# Fitting a minibinder to the acidic and hydrophobic surface of TsaE

The site on this target posed a problem of mixed chemistry. Acidic side chains lay among aromatic and aliphatic ones, spread over a β-strand, neighbouring loops and a helical stretch. A binder had to cover nonpolar surface while leaving charged groups and backbone amides with either a partner or access to water.

The target was TsaE from Bacteroidota, the ATPase subunit of the tRNA threonylcarbamoyltransferase complex, and the binder was a 70-residue miniprotein. Every structure and change in binding described here came from a computational model, and none was observed experimentally.

Target sequence: MNFRAPDLPAMEEVAKQLIDLLPDDGIIVVEGEMGAGKTTLITQLCAALGVEDKVSSPTFSLVNEYRTSDDDLIFHFDLYRLEDPEEALDFGIEEYFDQGARCFIEWADRLGSYLPETHYVISIEDQEGTRSITFTKNQ

Starting binder sequence: RPLTPRDERLAPLVYRRLAFLQRRLERDYPGSDIVYVVQLANGQRVSVNARGEVRYYDDDGRLRSRRLPQ

Backbone model:
Amino acid sequence: MNFRAPDLPAMEEVAKQLIDLLPDDGIIVVEGEMGAGKTTLITQLCAALGVEDKVSSPTFSLVNEYRTSDDDLIFHFDLYRLEDPEEALDFGIEEYFDQGARCFIEWADRLGSYLPETHYVISIEDQEGTRSITFTKNQ
Amino acid sequence: RPLTPRDERLAPLVYRRLAFLQRRLERDYPGSDIVYVVQLANGQRVSVNARGEVRYYDDDGRLRSRRLPQ
């Protein structure tokens, strides 16, 4: 499915539509070039799910944990600074995946084979100031 | 905010991640006071420095406690 968001209010509406397509838990890869709007989109997704905490990219801490208004868990990963996939095992990524939470992952290609085969992909691209957002399921 | 039983089950992962971050800080910024900050599910924030000093902050950003990592 494809969406276009020329501004932040439109991106908020796209986030609400994406929530209706996503499962209650699982792995959601958010991909795009640096500055494309990955963290902004994840912020809007978390807000739509009822996260009240401030959402920001955990670029240095690798994982932030949030709780929704329905008492569900969200894990937000930014793996930009992951130096090799085995570091993810060192901080316990497999255990995070087993908590029954929604996991939003920026820079998931850094995981290599540790990324579960079953996941969703949200791709965001800046096309002359308008964001193009695609949603697919990876089998 | 107080930890729930679900938050307490995450605690081993939090400590594991803090240890990882401490090793990164020790490698990259030895002897400095630079910290990395972790956001927890209960709204608390936790910092760690290269020496392994851990500080917990509540939702308001006030210092709640200091604990040494295990």

The binder laid its first helix across the site and ran its first strand alongside the target's strand. Each mutant carried one replacement and was compared with the reference, meaning the best design up to that point. Residues discussed below belong to the binder if numbered 41 or lower, and otherwise to the target.

## 1. V37→T

V37→T, in the binder's first strand, came out ahead in the prediction. Valine and threonine both hydrogen-bonded through their backbone to the target's S61, while further along, binder A41 gained a backbone pairing and closer contact with E65. Threonine keeps the β-branched shape that suits strands and adds a hydroxyl, which may have suited this polar edge, although it made no new contact itself. This mutant became the reference.

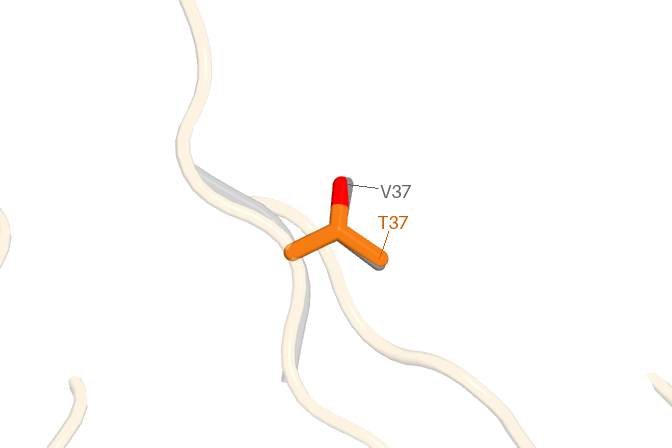
V37→T, with the old side chain in gray and the new in orange; target residues, blue in these close-ups, are too distant to appear here. These views use one predicted model apiece and draw its polar contacts as dashes; the discussion ignores those that don't recur across predictions.

## 2. E26→A

In the first helix, E26→A was predicted to be harmless. Neither glutamate nor alanine made lasting contact with the target, so removing the charge appeared to cost the interface nothing. The reference stayed as it was.

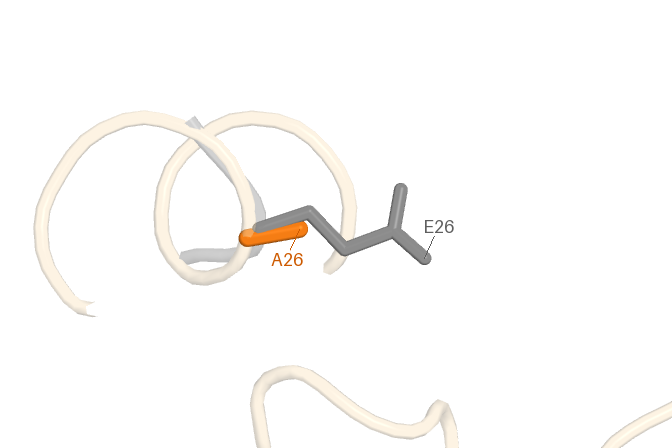
E26→A, with no target residue near enough to draw.

## 3. Q39→H

The strand replacement Q39→H came out level with the reference and was not kept. Like glutamine, histidine lay against the target's N64 and Y66 and maintained the backbone hydrogen bonds to N64 and E65. It also reached D53 and added a hydrogen bond to the E65 backbone, while A41 lost its pairing with E65. The main-chain bonds at position 39 evidently tolerated either side chain.

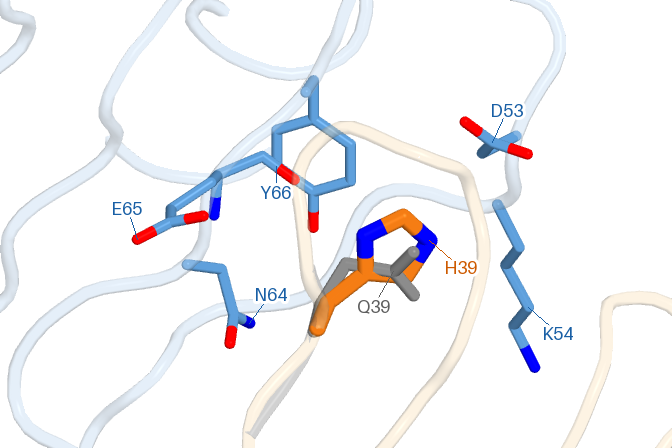
Q39→H beside target residues D53, K54, N64, E65 and Y66.

## 4. T4→N

T4→N, in the loop before the first helix, made no appreciable difference to the prediction. Asparagine gave up threonine's hydrogen bond to the target's R67 and found no other partner. The binder's R1–D53 salt bridge, R6–L73 contact and A41–E65 pairing also disappeared. These contacts seemed individually dispensable, but the mutant offered no gain and was set aside.

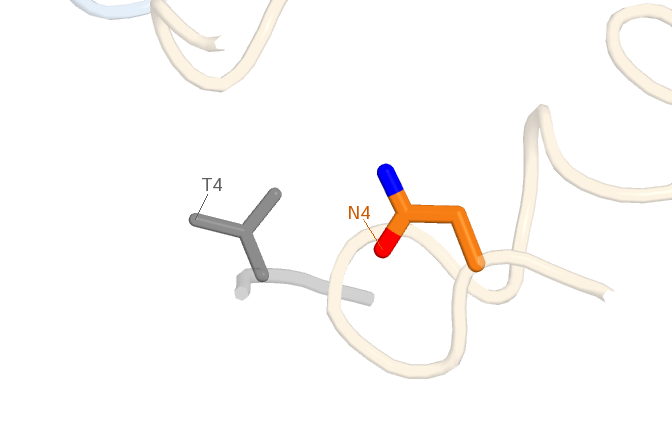
T4→N, with the old binder laid onto the new pose and no target residue close enough to show.

## 5. R9→Y

The model treated R9→Y, in the first helix, as harmless. Arginine had only grazed the target's Q99, whereas the tyrosine ring rested against it. An unfavorable approach between binder R1 and target R67 vanished, as did the A41–E65 pairing. Extra contact with a polar side chain apparently brought too little to matter, and R9 stayed.

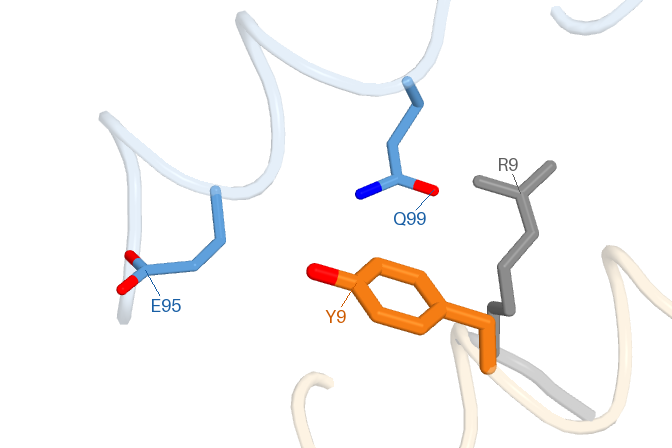
R9→Y near target residues E95 and Q99.

## 6. R23→Q

R23→Q finished neither ahead nor behind in the prediction. This helix arginine had merely brushed the target's D90, and glutamine made no persistent contact. Being near an acid without forming a salt bridge seemed to be worth little, and the reference was unchanged.

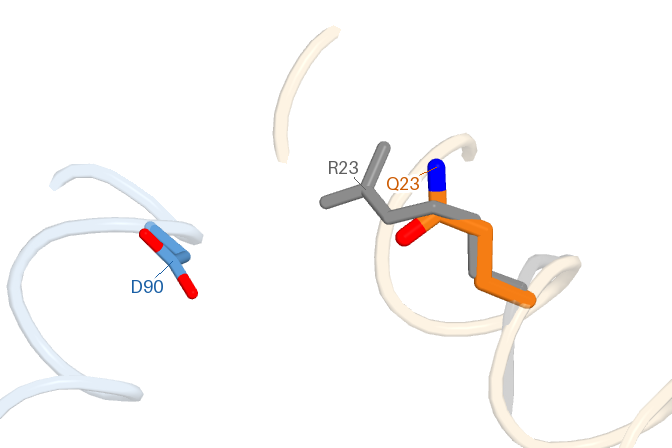
R23→Q near target residue D90.

## 7. R16→A

Shortening a helix side chain with R16→A was predicted to be harmless. Arginine had hydrogen-bonded to the backbone of the target's L89 and D90, lain against F91 and G92, and formed a salt bridge with E95. Alanine only skimmed D90 and F91, and the A41–E65 pairing was lost too.

The contacts alone did not explain this tolerance. Possibly arginine's interactions only just repaid the cost of immobilizing it and stripping away its water. R16 was retained.

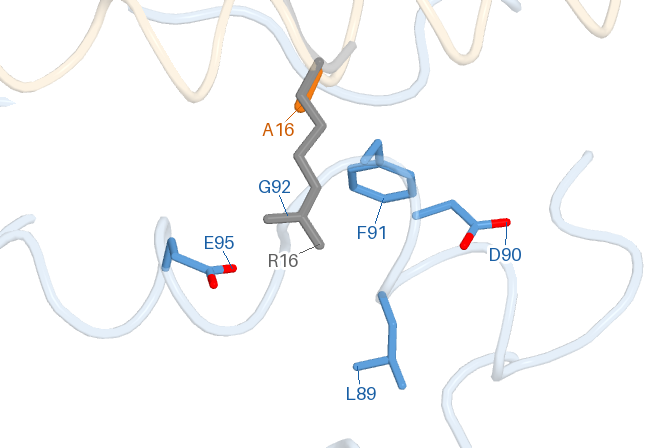
R16→A beside target residues L89, D90, F91, G92 and E95.

## 8. R9→I

R9→I also came out level in the prediction and was not adopted. Isoleucine lost even the faint contact with the target's Q99. With charged, aromatic and aliphatic residues all faring alike, position 9 looked peripheral to the interface.

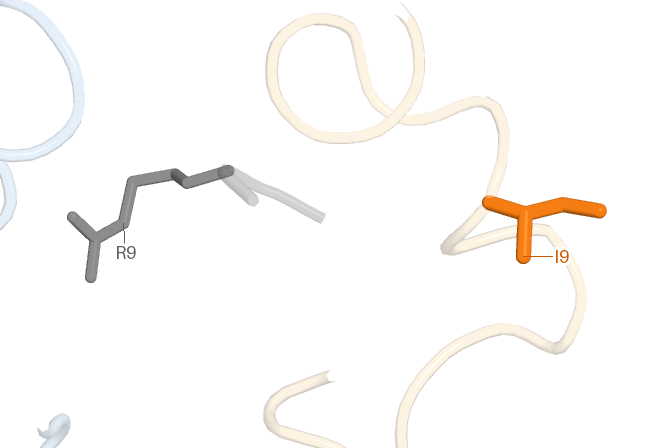
R9→I, with the old binder superimposed on the new pose and no target residue within drawing range.

## 9. L21→E

L21→E, in the first helix, came out far behind in the prediction. Leucine had sat against the target's S61, while glutamate made only glancing contact with F60, S61 and L62. Binder R24 also ended up near the like-charged R81, and the A41–E65 pairing was lost.

A carboxylate beside phenylalanine and leucine would be partly cut off from water with no salt bridge to compensate, which probably explained much of the damage. The reference kept L21.

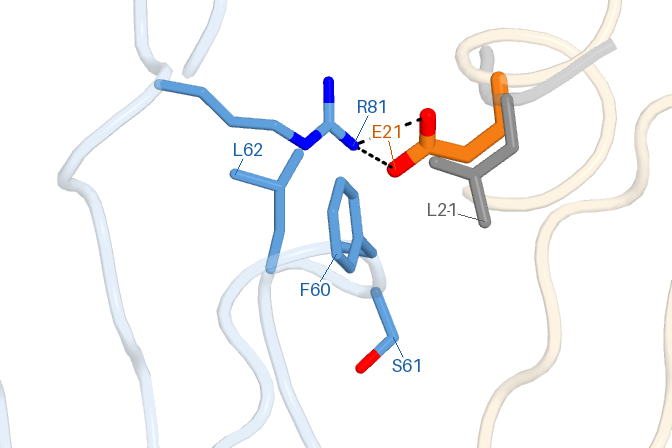
L21→E among target residues F60, S61, L62 and R81.

## 10. R16→Y

R16→Y was predicted to be harmful and was dropped. Tyrosine rested on the target's F91 but lost the E95 salt bridge and the bonds to the L89 and D90 backbone; elsewhere, binder R24 gained contact with E83. Alanine had shed the same polar interactions without penalty, so their loss was an insufficient explanation. The rigid ring may have fitted awkwardly in this reference.

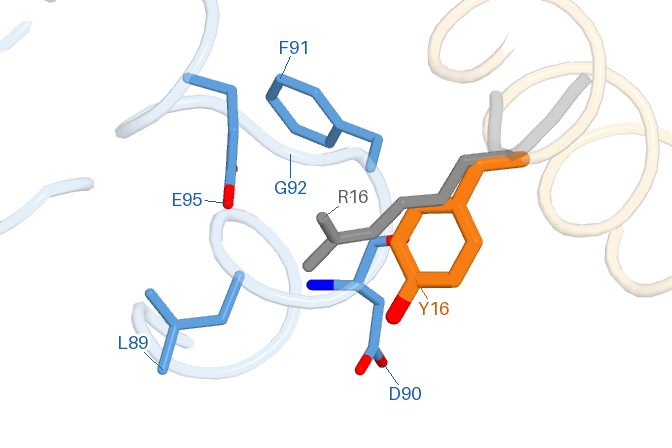
R16→Y beside target residues L89, D90, F91, G92 and E95.

## 11. D7→E

Near the start of the helix, D7→E was predicted to be helpful. Glutamate preserved aspartate's salt bridge with the target's R67 and also reached L73. Binder R24 gained contact with E83, while the A41–E65 pairing lapsed.

The extra methylene plausibly gave the acid an easier reach, and glutamate generally favors helices more than aspartate does. This mutant, carrying V37→T/D7→E, became the reference.

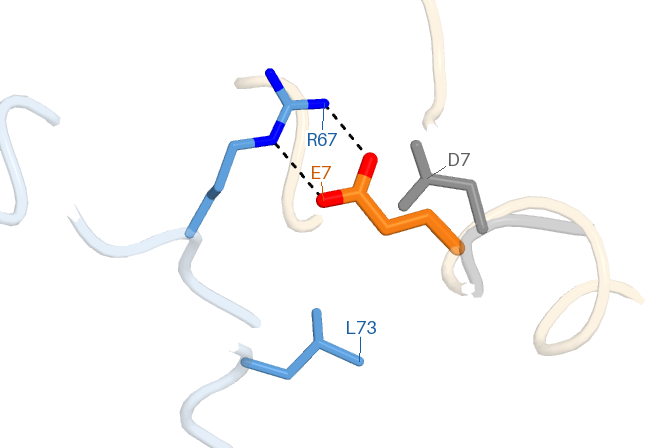
D7→E with target residues R67 and L73.

## 12. R17→L

R17→L, in the middle of the helix, came out ahead in the prediction. Arginine had touched the target's V63, formed a salt bridge with E65 and hydrogen-bonded to Y96. Leucine gave up both polar interactions, kept V63 and gained F91. The binder's E7–L73 and R24–E83 contacts dropped away.

The likely lesson was that the space between V63 and F91 suited a nonpolar side chain, which could fill it without the cost of burying a charge. The reference now carried V37→T/D7→E/R17→L.

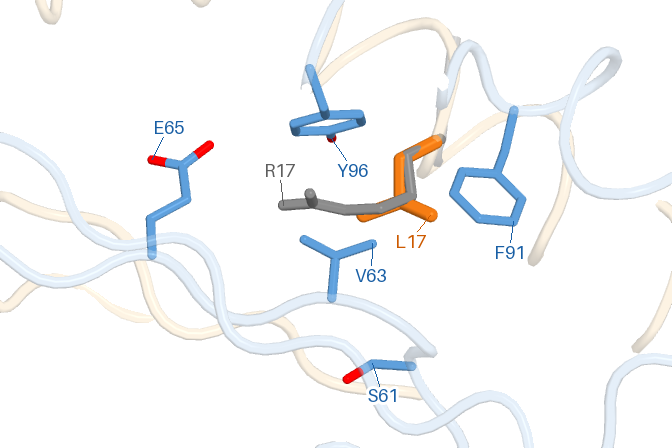
R17→L among target residues S61, V63, E65, F91 and Y96.

## 13. R27→Y

Toward the far end of the helix, R27→Y was predicted to be harmless. The salt bridge with the target's E83 disappeared, and tyrosine established nothing in its place. Ion pairs at the rim of an interface compete with water and often contribute little, as this one apparently did. The replacement was not carried forward.

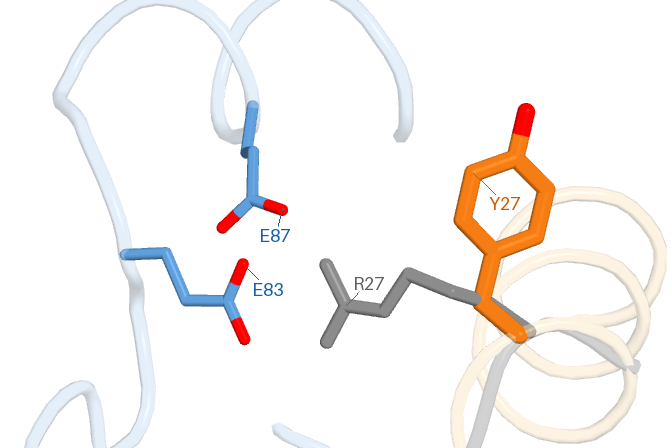
R27→Y near target residues E83 and E87.

## 14. V14→R

The prediction left V14→R, another helix replacement, even with the reference. Valine had been at the limit of contact with the target's E65 and Y96, whereas arginine lay along E65 and formed a salt bridge with it. Binder E7 and L21 also gained contact with L73 and L62, respectively. Giving E65 a charged partner again brought no predicted benefit, so V14 remained.

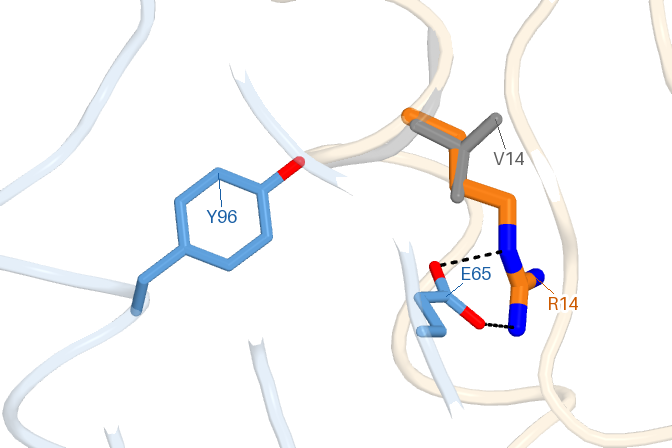
V14→R beside target residues E65 and Y96.

## 15. A41→P

A41→P, in the loop after the first strand, proved neutral in the prediction. Alanine had touched the target's E65 and Y66 and made a backbone hydrogen bond to E65. Proline, which has no amide hydrogen to donate, lost that bond, contacted E65, R67 and L73, and paired with the R67 backbone. Binder Q39 gained a bond to the K54 backbone, and E7 touched L73. The two arrangements seemed interchangeable, and alanine was kept.

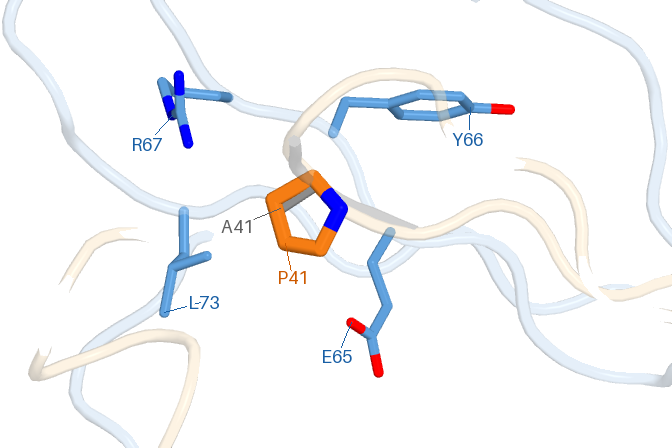
A41→P with target residues E65, Y66, R67 and L73.

## 16. R6→Q

At the start of the helix, R6→Q was predicted to be strongly harmful. Arginine had formed a salt bridge with the target's D72, lain against L73 and hydrogen-bonded to the backbone of Q99 and G100. Glutamine kept L73 and bonded to R67, but lost the rest. Binder R1 and P2 lost their contacts with D53 and R67, while Y29 and I34 met F60 and L21 met L62, suggesting that the binder had shifted.

A guanidinium group can engage an acid and backbone carbonyls at once, which the shorter, neutral glutamine could not reproduce. R6 therefore appeared to anchor this end of the helix, and it stayed.

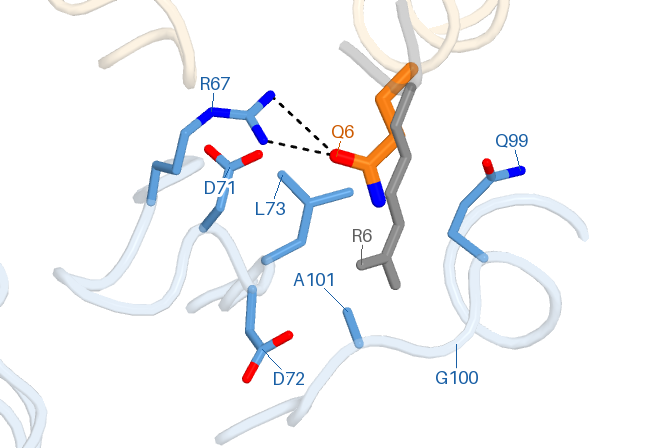
R6→Q among target residues R67, D72, L73, Q99 and G100.

## 17. L13→M

L13→M came out behind in the prediction and was discarded. From its place in the helix, leucine had fitted against the target's G92, E95 and Y96. Methionine kept the latter two but exchanged G92 for Q99. Elsewhere, binder L21 moved from S61 to L62, R27 paired with E87, and D28 came near the like-charged E83. Branched leucine may have filled the hollow left by the glycine better than flexible methionine did.

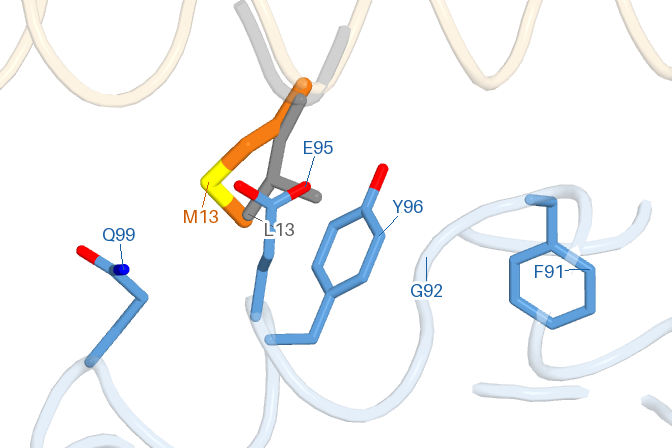
L13→M beside target residues F91, G92, E95, Y96 and Q99.

## 18. R16→S

R16→S was predicted to be harmless, and the reference stood. Serine lost arginine's salt bridge and backbone bonds, retaining only a light touch on the target's D90 and F91. Binder L13 left G92 and gained a backbone hydrogen bond to Y96. As with alanine, a small residue sufficed. The loss of L13's G92 contact without penalty also showed that this contact alone could not explain the methionine result.

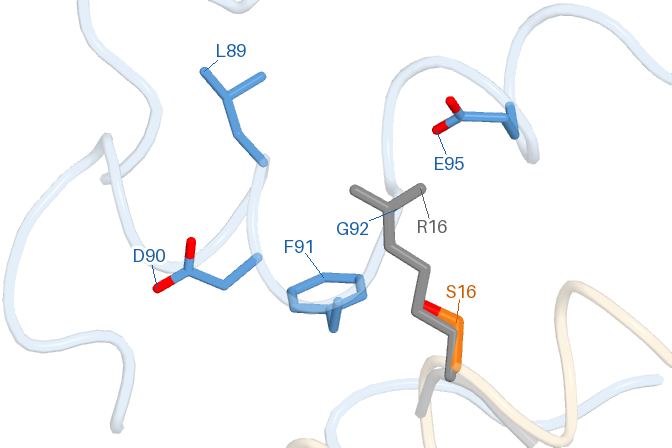
R16→S with target residues L89, D90, F91, G92 and E95.

## 19. R16→Y

Made in the reference containing E7 and L17, R16→Y came out level in the prediction and was not kept. Tyrosine again lost arginine's polar interactions, but now only grazed the target's D90 and F91. Binder L13 again traded G92 for a backbone bond to Y96.

The earlier predicted penalty for tyrosine was thus not general. Neighbouring L17, now against F91, may have changed how the ring sat, although the two references also differed at position 7.

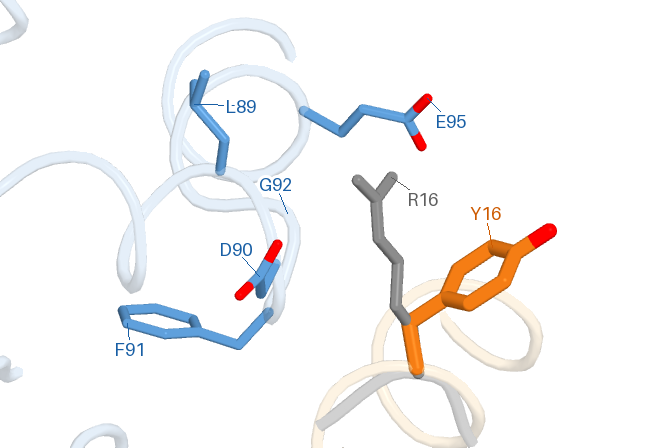
R16→Y in the reference containing E7 and L17, beside target residues L89, D90, F91, G92 and E95.

## The final design and what the target favored

The best design carried V37→T/D7→E/R17→L. It came out far ahead of the starting binder in the prediction, and its interface was modelled with confidence.

Final binder sequence: RPLTPREERLAPLVYRLLAFLQRRLERDYPGSDIVYTVQLANGQRVSVNARGEVRYYDDDGRLRSRRLPQ

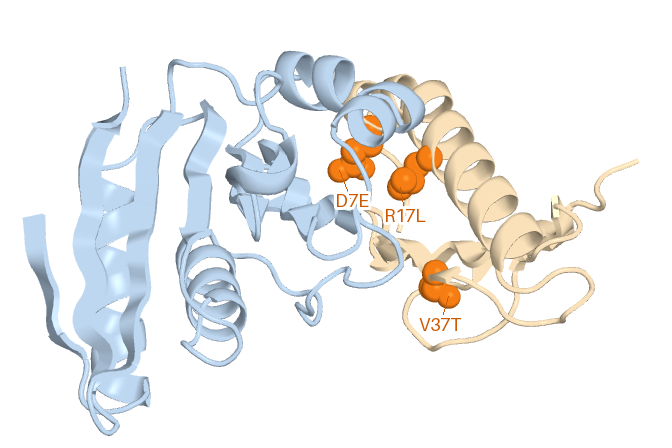
The final complex, with the target in pale blue, the binder in pale orange and the side chains that differ from the start as orange spheres.

The predictions favored a nonpolar stripe along the binder's helix, with leucine at 13 against the target's G92, E95 and Y96, at 17 between V63 and F91, and at 21 by S61. Binder L10, against L73 and F75, and F20, against L62 and F91, completed the stripe, though neither was varied. Charge was favored at the start of the helix, with arginine at 6 for D72 and the Q99 and G100 backbone, and glutamate at 7 for R67.

Along the strand, the modelled interface relied on backbone bonds from positions 37 and 39 to the target's S61, N64 and E65, with threonine preferred over valine at 37. Positions 4, 9, 14, 23, 26, 27, 39 and 41 accepted the replacements tried, and 16 accepted small residues, although tyrosine there depended on context.

The predictions argued against an acid at 21, glutamine at 6, methionine at 13 and arginine at 17. Despite the target's many acids, they favored covering its hydrophobic patch and securing the R6 anchor over pairing every carboxylate with a positive charge.